# Mutating a minibinder against a Lutibacter DUF4377 protein

The target was a DUF4377 domain-containing protein from Lutibacter.

Target sequence: MKALLTFFTIISLAFGKNDQEVFTMKAIFDGFEDDTYFFTDSEDETYYIQEVTAEVTKTYDLKDIKYNGKTFNVTYETQKRIDENNEPYEVFVITKLTLVE

Starting binder: MEEILKKVRKYFDYEIEEGENYLWARAFRKGSSEEDGLVLNVYLQYIATEDGYKLPRPVEVKNQKGLSKEQKRVLREFYLFLVRKMKRIAEEAQ

Every structure and binding effect described here was predicted by computation, and none was measured at the bench.

## 1. I47R/K87R

The way I see it, I47R/K87R was a predicted non-event for binding. On the binder's third strand, I47 had rested against target D83 and E84; arginine kept D83 and traded E84 for packing and a hydrogen bond with target Y89. On the second helix, R87 preserved lysine's salt bridges to target D34 and D35, as expected of another positive side chain. The starting design remained the parent.

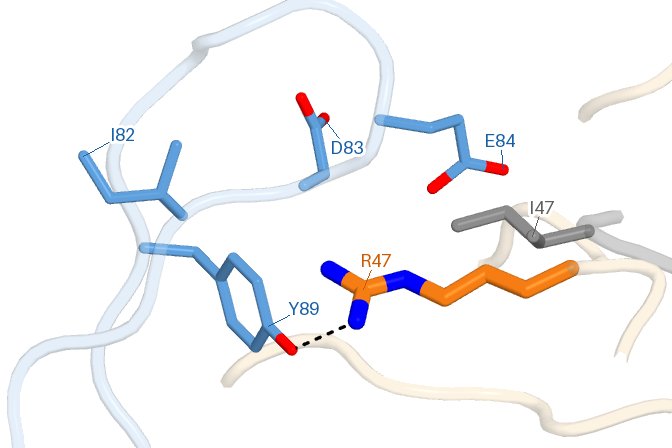
I47R near target D83, E84 and Y89, with the old binder laid onto the new pose, the old side chain gray, the new one orange and target residues blue. Only one of the repeated predictions is pictured each time, with dashes for its possible hydrogen bonds; the description keeps to bonds found in a majority of the models.

## 2. N63D/R76E

Introduced into this binder, N63D/R76E was a major setback for predicted binding. Loop residue N63 had only grazed target E45, but R76, on the second helix, had formed a salt bridge with target E33, hydrogen-bonded to the D30 backbone and lain against F38. The mutant could not be placed reliably and was dropped. Both mutations put negative charge near target acids, so repulsion was a plausible cause.

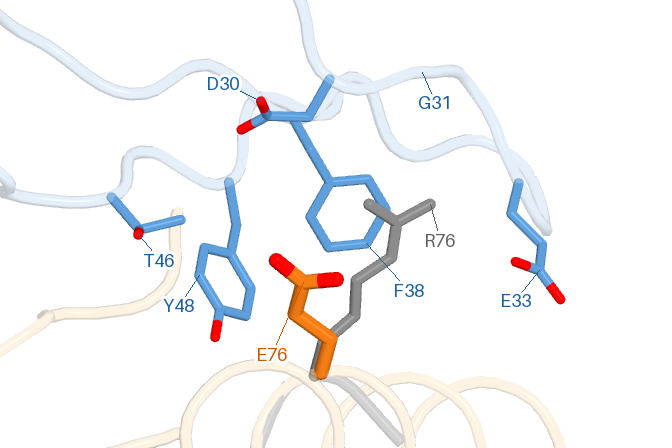
R76E with target D30, E33 and F38.

## 3. D36E

As long as D36E was included, the binder was predicted to track the parent closely. Neither acid made lasting contact with the target from this loop. Binder Q64 lost its hydrogen bond to target T46, apparently at little cost, and the parent was retained.

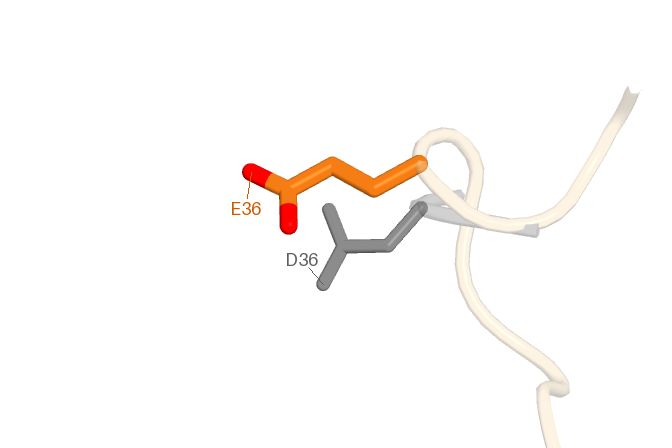
D36E, with the old binder laid onto the new pose and no target residue close enough to draw.

## 4. L40Y/V61L

The way I see it, L40Y/V61L was a loss for predicted binding. Binder L40, on the third strand, had packed against target Y48, which tyrosine hardly reached. On the fourth strand, V61 had touched target T46 and Y48, whereas leucine kept only Y48. Binder K87 also lost its salt bridge to target D34. Larger side chains seemed to fit this patch less well, and neither was kept.

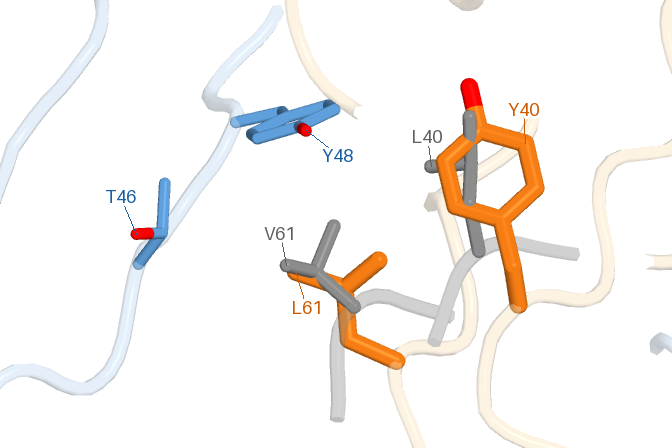
V61L and L40Y beside target T46 and Y48.

## 5. L55M/Y79N

Introduced into this binder, L55M/Y79N was a severe setback for modelled binding and was discarded. Fourth-strand position 55 only brushed target Q50 with either residue. On the second helix, Y79 had covered target T36, F38 and Y48 and hydrogen-bonded to T36 and Q50; asparagine retained just the Y48 packing. Losing the broad aromatic ring was the likelier cause, although the mutations were not separated.

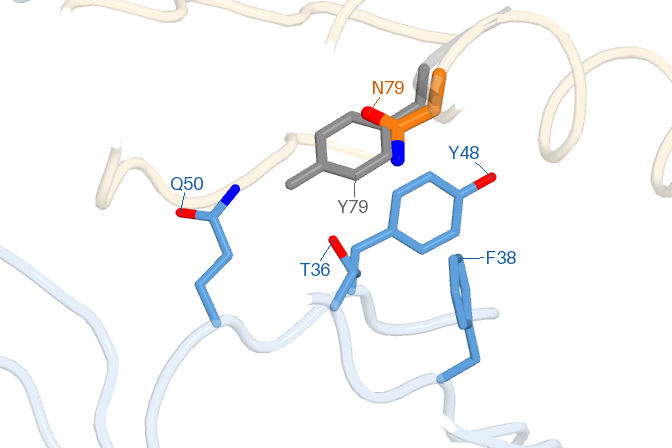
Y79N among target T36, F38, Y48 and Q50.

## 6. W24E/R57Y

With W24E/R57Y included, the binder was expected to stay level with the parent, which was kept. On the second strand, W24 had leaned on target M1 and L4, while glutamate scarcely met L4. Fourth-strand position 57 exchanged faint contact with target Y89 and E90 for faint contact with Q50. Packing against the target's N-terminus therefore looked dispensable.

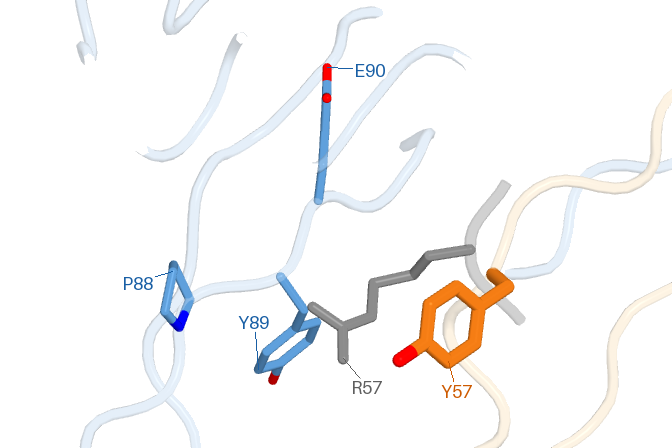
R57Y near target P88, Y89 and E90.

## 7. P56L

The way I see it, P56L was a gain for predicted binding. Proline on the fourth strand had barely reached target Q50, whereas leucine packed against target D83 and Y89. Its binder neighbour R57 gained hydrogen bonds to target T36 and the D35 backbone. Leucine offers more nonpolar reach and a less constrained backbone, and either could have helped. This mutant became the parent.

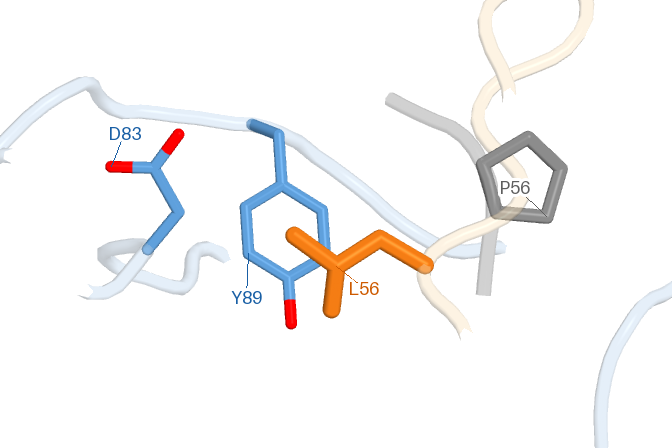
P56L beside target D83 and Y89, with the old binder laid onto the new pose.

## 8. V59A

Introduced into the new parent, V59A was a setback for computed binding. Valine on the fourth strand had sat against target Y48; alanine only skimmed it and target F7. Binder L56 and R57 also lost contacts, though K54 gained a salt bridge to target E51. Valine's branched side chain probably filled space that a methyl group could not, and it stayed.

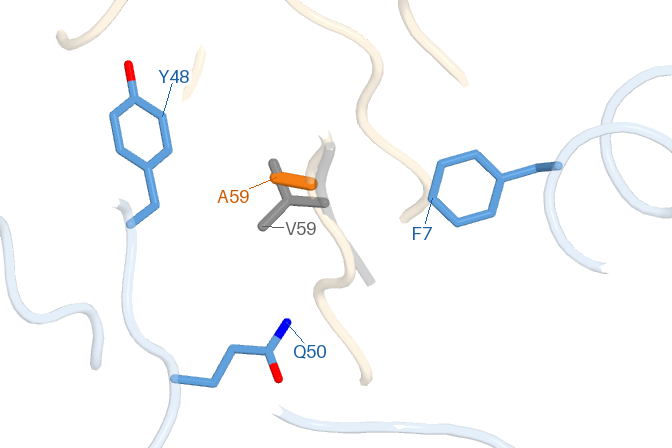
V59A with target F7, Y48 and Q50.

## 9. V59F/Y79I

As long as V59F/Y79I was included, the binder was predicted to fall far short of the parent. Binder F59 kept target Y48 and added F92, but I79 held only Y48, giving up tyrosine's contacts with target T36 and F38. The binder shifted, and its R57 left target D35. Extra bulk at 59, the missing ring at 79, or both could have been responsible. Neither was adopted.

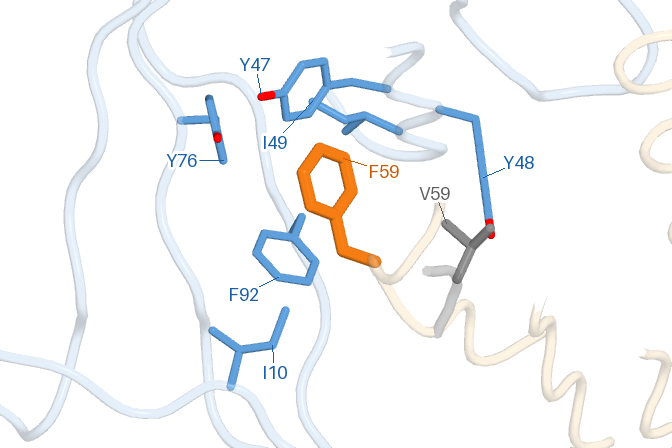
V59F near target Y48 and F92, with the old binder laid onto the new pose.

## 10. L56A/R76E

As I read it, L56A/R76E was a large loss for predicted binding. Binder A56 still touched target Y89 but no longer D83. E76 stayed against target F38 without arginine's bonds to E33 and the D30 backbone, and the binder moved. Charge reversal again looked damaging, though trimming L56 may have contributed. The parent stood.

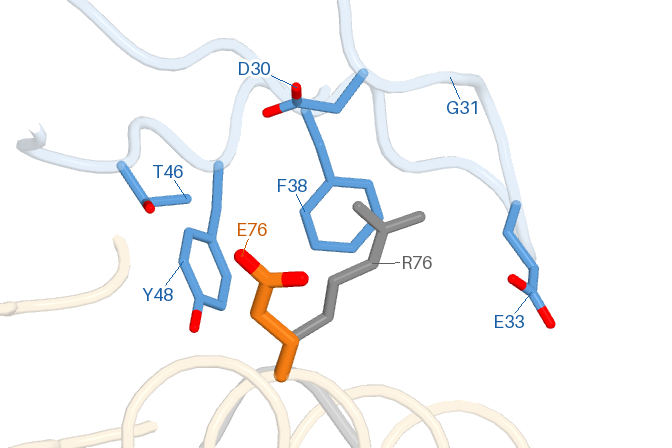
R76E beside target D30, E33, F38 and Y48.

## 11. R57L/L80M

Introduced into this binder, R57L/L80M was a major setback for modelled binding and was rejected. Binder L57 touched target D35 but lacked arginine's hydrogen bonds to D35, T36 and Q50. On the second helix, M80 kept leucine's packing against target E33, D34 and F38. Nearby, binder K72 lost its salt bridge to target D44, and R76 switched its own from target E33 to D30. The disturbed polar network may explain the loss, but neither mutation was isolated.

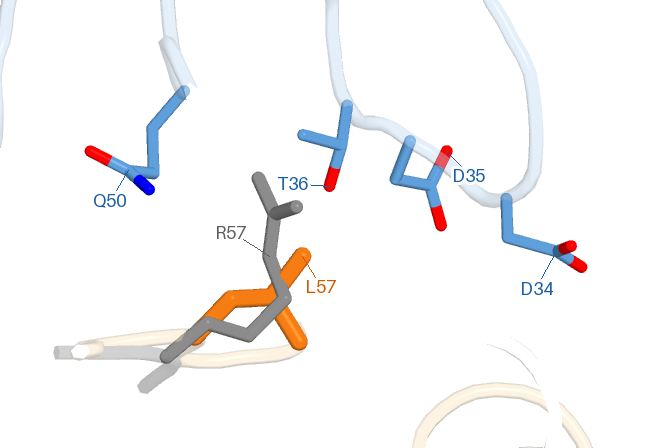
R57L with target D34, D35, T36 and Q50.

## 12. I47E/E60R

As long as I47E/E60R was included, the binder was predicted to outbind the parent. On the fourth strand, E60 had merely grazed target F7; arginine formed a salt bridge with target E90 and lay against F92. Binder E47 kept isoleucine's packing on target D83 and E84 and hydrogen-bonded to the E84 backbone, despite bringing like charges together. The new bonds perhaps outweighed that repulsion. Both mutations were carried forward.

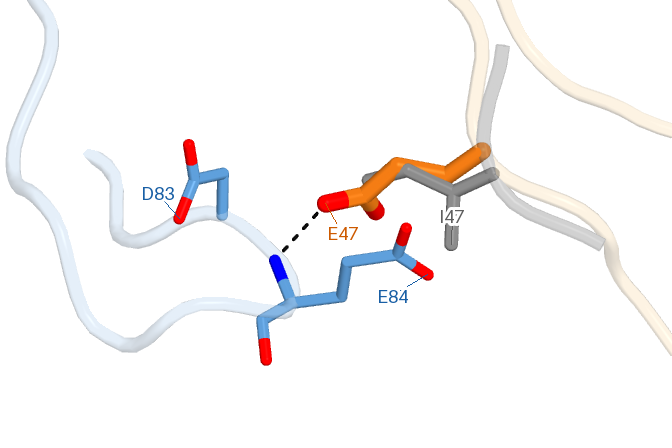
I47E beside target D83 and E84.

## 13. E47A/R76Y

The way I see it, E47A/R76Y was a heavy loss for predicted binding. No dependable pose emerged, so the new contacts were unknown. Alanine removed most of the side chain that had met target D83 and E84, while tyrosine lacked the charge to pair with target E33. The result fitted a need for arginine at binder position 76 without proving it, and the parent was retained.

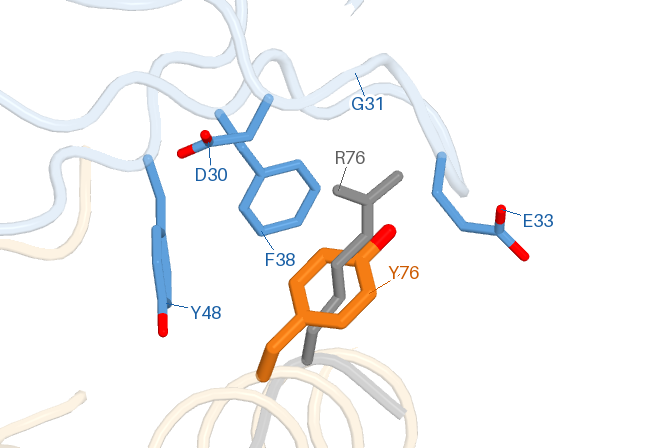
R76Y with target D30, E33 and F38.

## 14. L80K

Introduced alone, L80K was a severe setback for computed binding. Lysine still touched target E33 and D34, even forming a salt bridge with E33, but lost leucine's contact with target F38, and the binder shifted. Covering that aromatic ring seemed to matter more than adding a complementary charge. Leucine was kept.

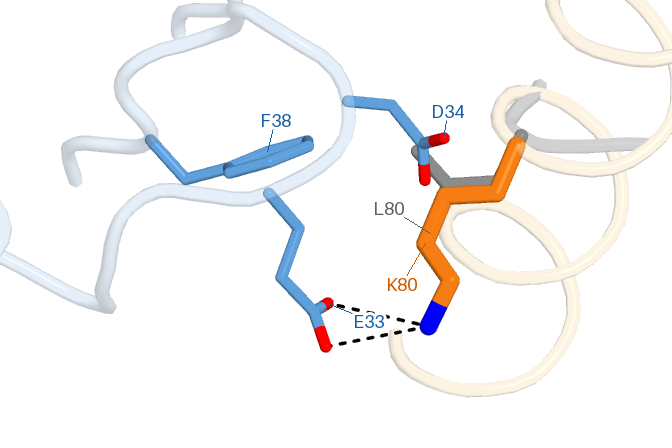
L80K beside target E33, D34 and F38.

## 15. R57K/P58S

With R57K/P58S included, the binder was predicted to track the parent closely. R57 had no stable target contact in this parent's model, whereas lysine hydrogen-bonded to the target D35 backbone and touched Q50. Next along the strand, S58 kept proline's packing against target Y89 and added a hydrogen bond to the E90 backbone. These additions brought no clear benefit, and the parent stayed.

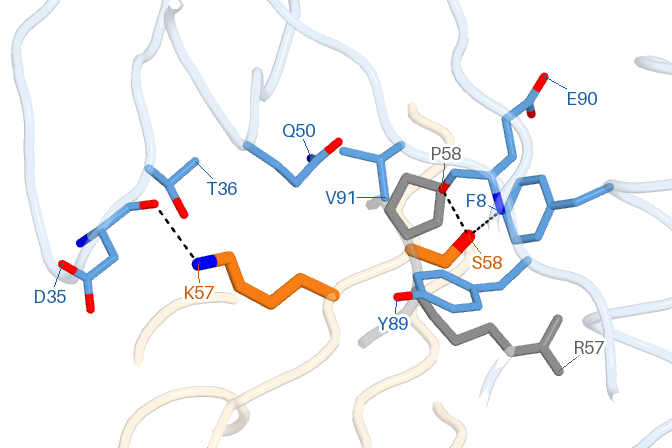
R57K and P58S near target D35, Q50, Y89 and E90.

## 16. Q45R

The way I see it, Q45R was a non-event for modelled binding and was not kept. On the third strand, glutamine's slight contact with target D83 became a salt bridge. Such pairs often contribute little, because both charges must shed water and the side chains lose freedom; that may have applied here.

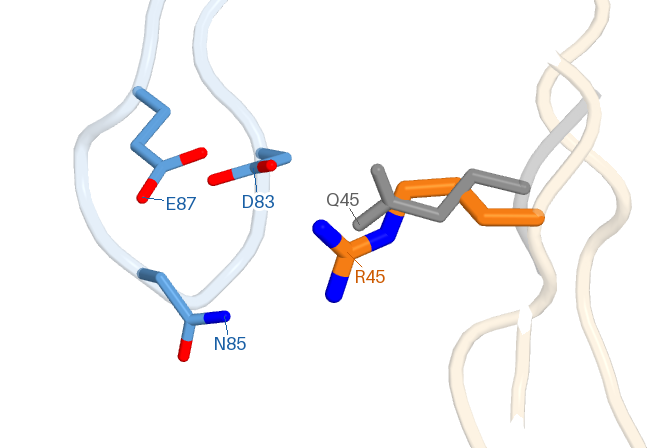
Q45R with target D83, N85 and E87.

## 17. P58S

Introduced by itself, P58S was a neutral change for predicted binding. Serine exchanged proline's packing against target Y89 for a hydrogen bond to the E90 backbone. Binder loop residues K65 and G66 lost their respective bonds to target E43 and D44. Gains and losses apparently balanced, leaving the parent in place.

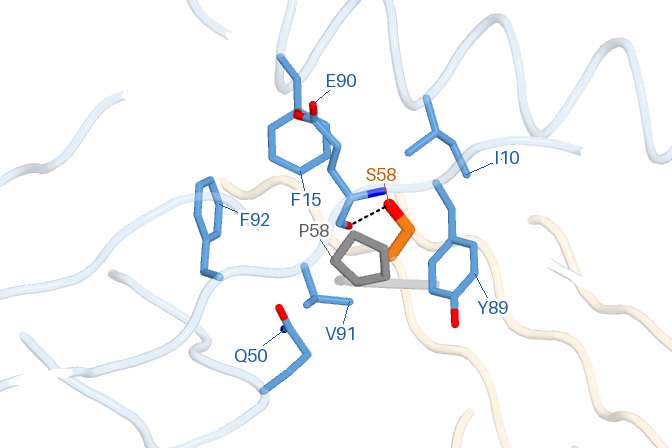
P58S near target Y89, E90, V91 and F92.

## 18. R29P/P58S

As long as R29P/P58S was included, the binder was expected to outbind the parent, and both mutations were carried forward. S58 again traded target Y89 for the E90 backbone, while binder Q64 gained contacts with target E45 and T46. Second-strand position 29 had no lasting target contact before or after. Since P58S alone had been neutral, R29P seemed to matter, by itself or with serine. Direct contacts did not explain why; proline may have restrained the binder's backbone.

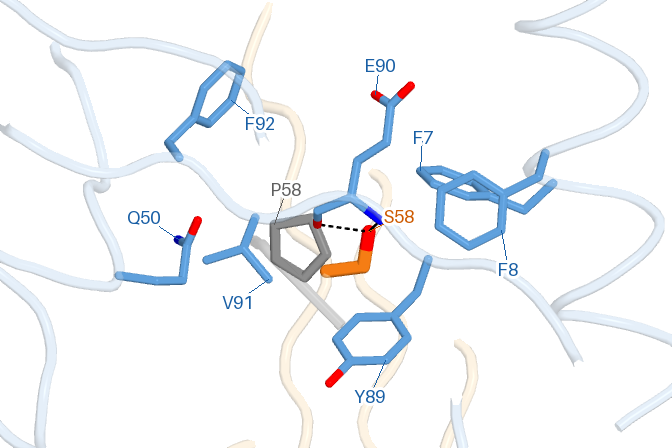
P58S with target F8, Y89, E90 and F92.

## 19. Y22L/R84S

The way I see it, Y22L/R84S was a loss for predicted binding. On the second strand, Y22L removed only a glancing contact with target M1. On the second helix, R84 had formed salt bridges with target E33 and D34, whereas serine scarcely reached D34. The missing positive charge was the more plausible cause, and neither mutation was kept.

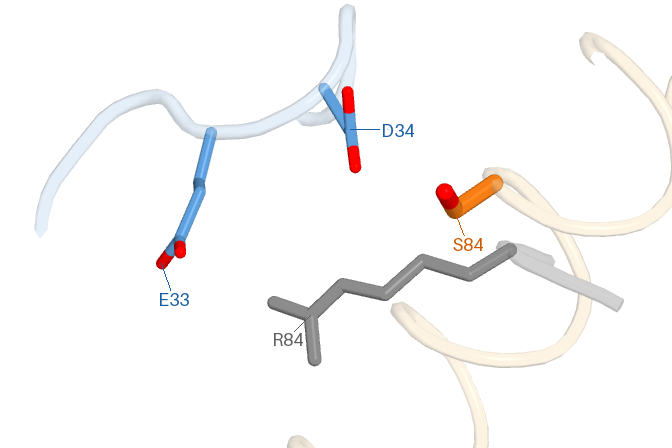
R84S beside target E33 and D34.

## What this target wants from a binder

The best design carried R29P/I47E/P56L/P58S/E60R. It was predicted to bind far better than the starting design, with a confidently modelled interface.

Final binder: MEEILKKVRKYFDYEIEEGENYLWARAFPKGSSEEDGLVLNVYLQYEATEDGYKLLRSVRVKNQKGLSKEQKRVLREFYLFLVRKMKRIAEEAQ

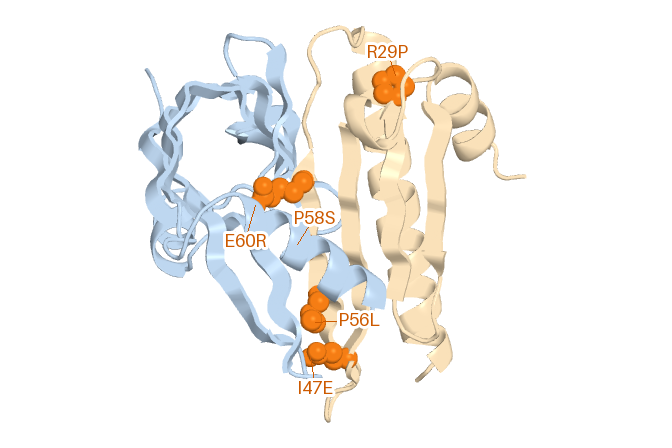
The whole final complex, with the target pale blue, the binder pale orange and side chains that differ from the start shown as orange spheres.

The predictions favored a helix that offered positive side chains to the target's acids: binder K72 to target D44, R76 to E33, R84 to E33 and D34, and lysine or arginine at 87 to D34 and D35. Among those charges, they favored nonpolar cover for target F38, supplied by binder L80 and Y79, with the tyrosine also reaching target Y48 and hydrogen-bonding to T36.

On the binder's strands, the models favored modest aliphatic residues, L40, V59 and V61, around target Y48, and leucine at 56 against target D83 and Y89, the only gain from a lone mutation. Binder position 57 appeared to suit a long hydrogen-bond donor near target D35. Binder R60, paired with target E90, came with a predicted gain alongside E47, as did P29 alongside S58.

The predictions argued against shrinking binder V59 or putting lysine at 80. With less certainty, because the mutations came in pairs, they also disfavored replacing R76, Y79 or R84, placing leucine at 57, and enlarging the residues around target Y48. An added salt bridge did not by itself ensure better predicted binding, especially when it came at the expense of packing against an aromatic ring.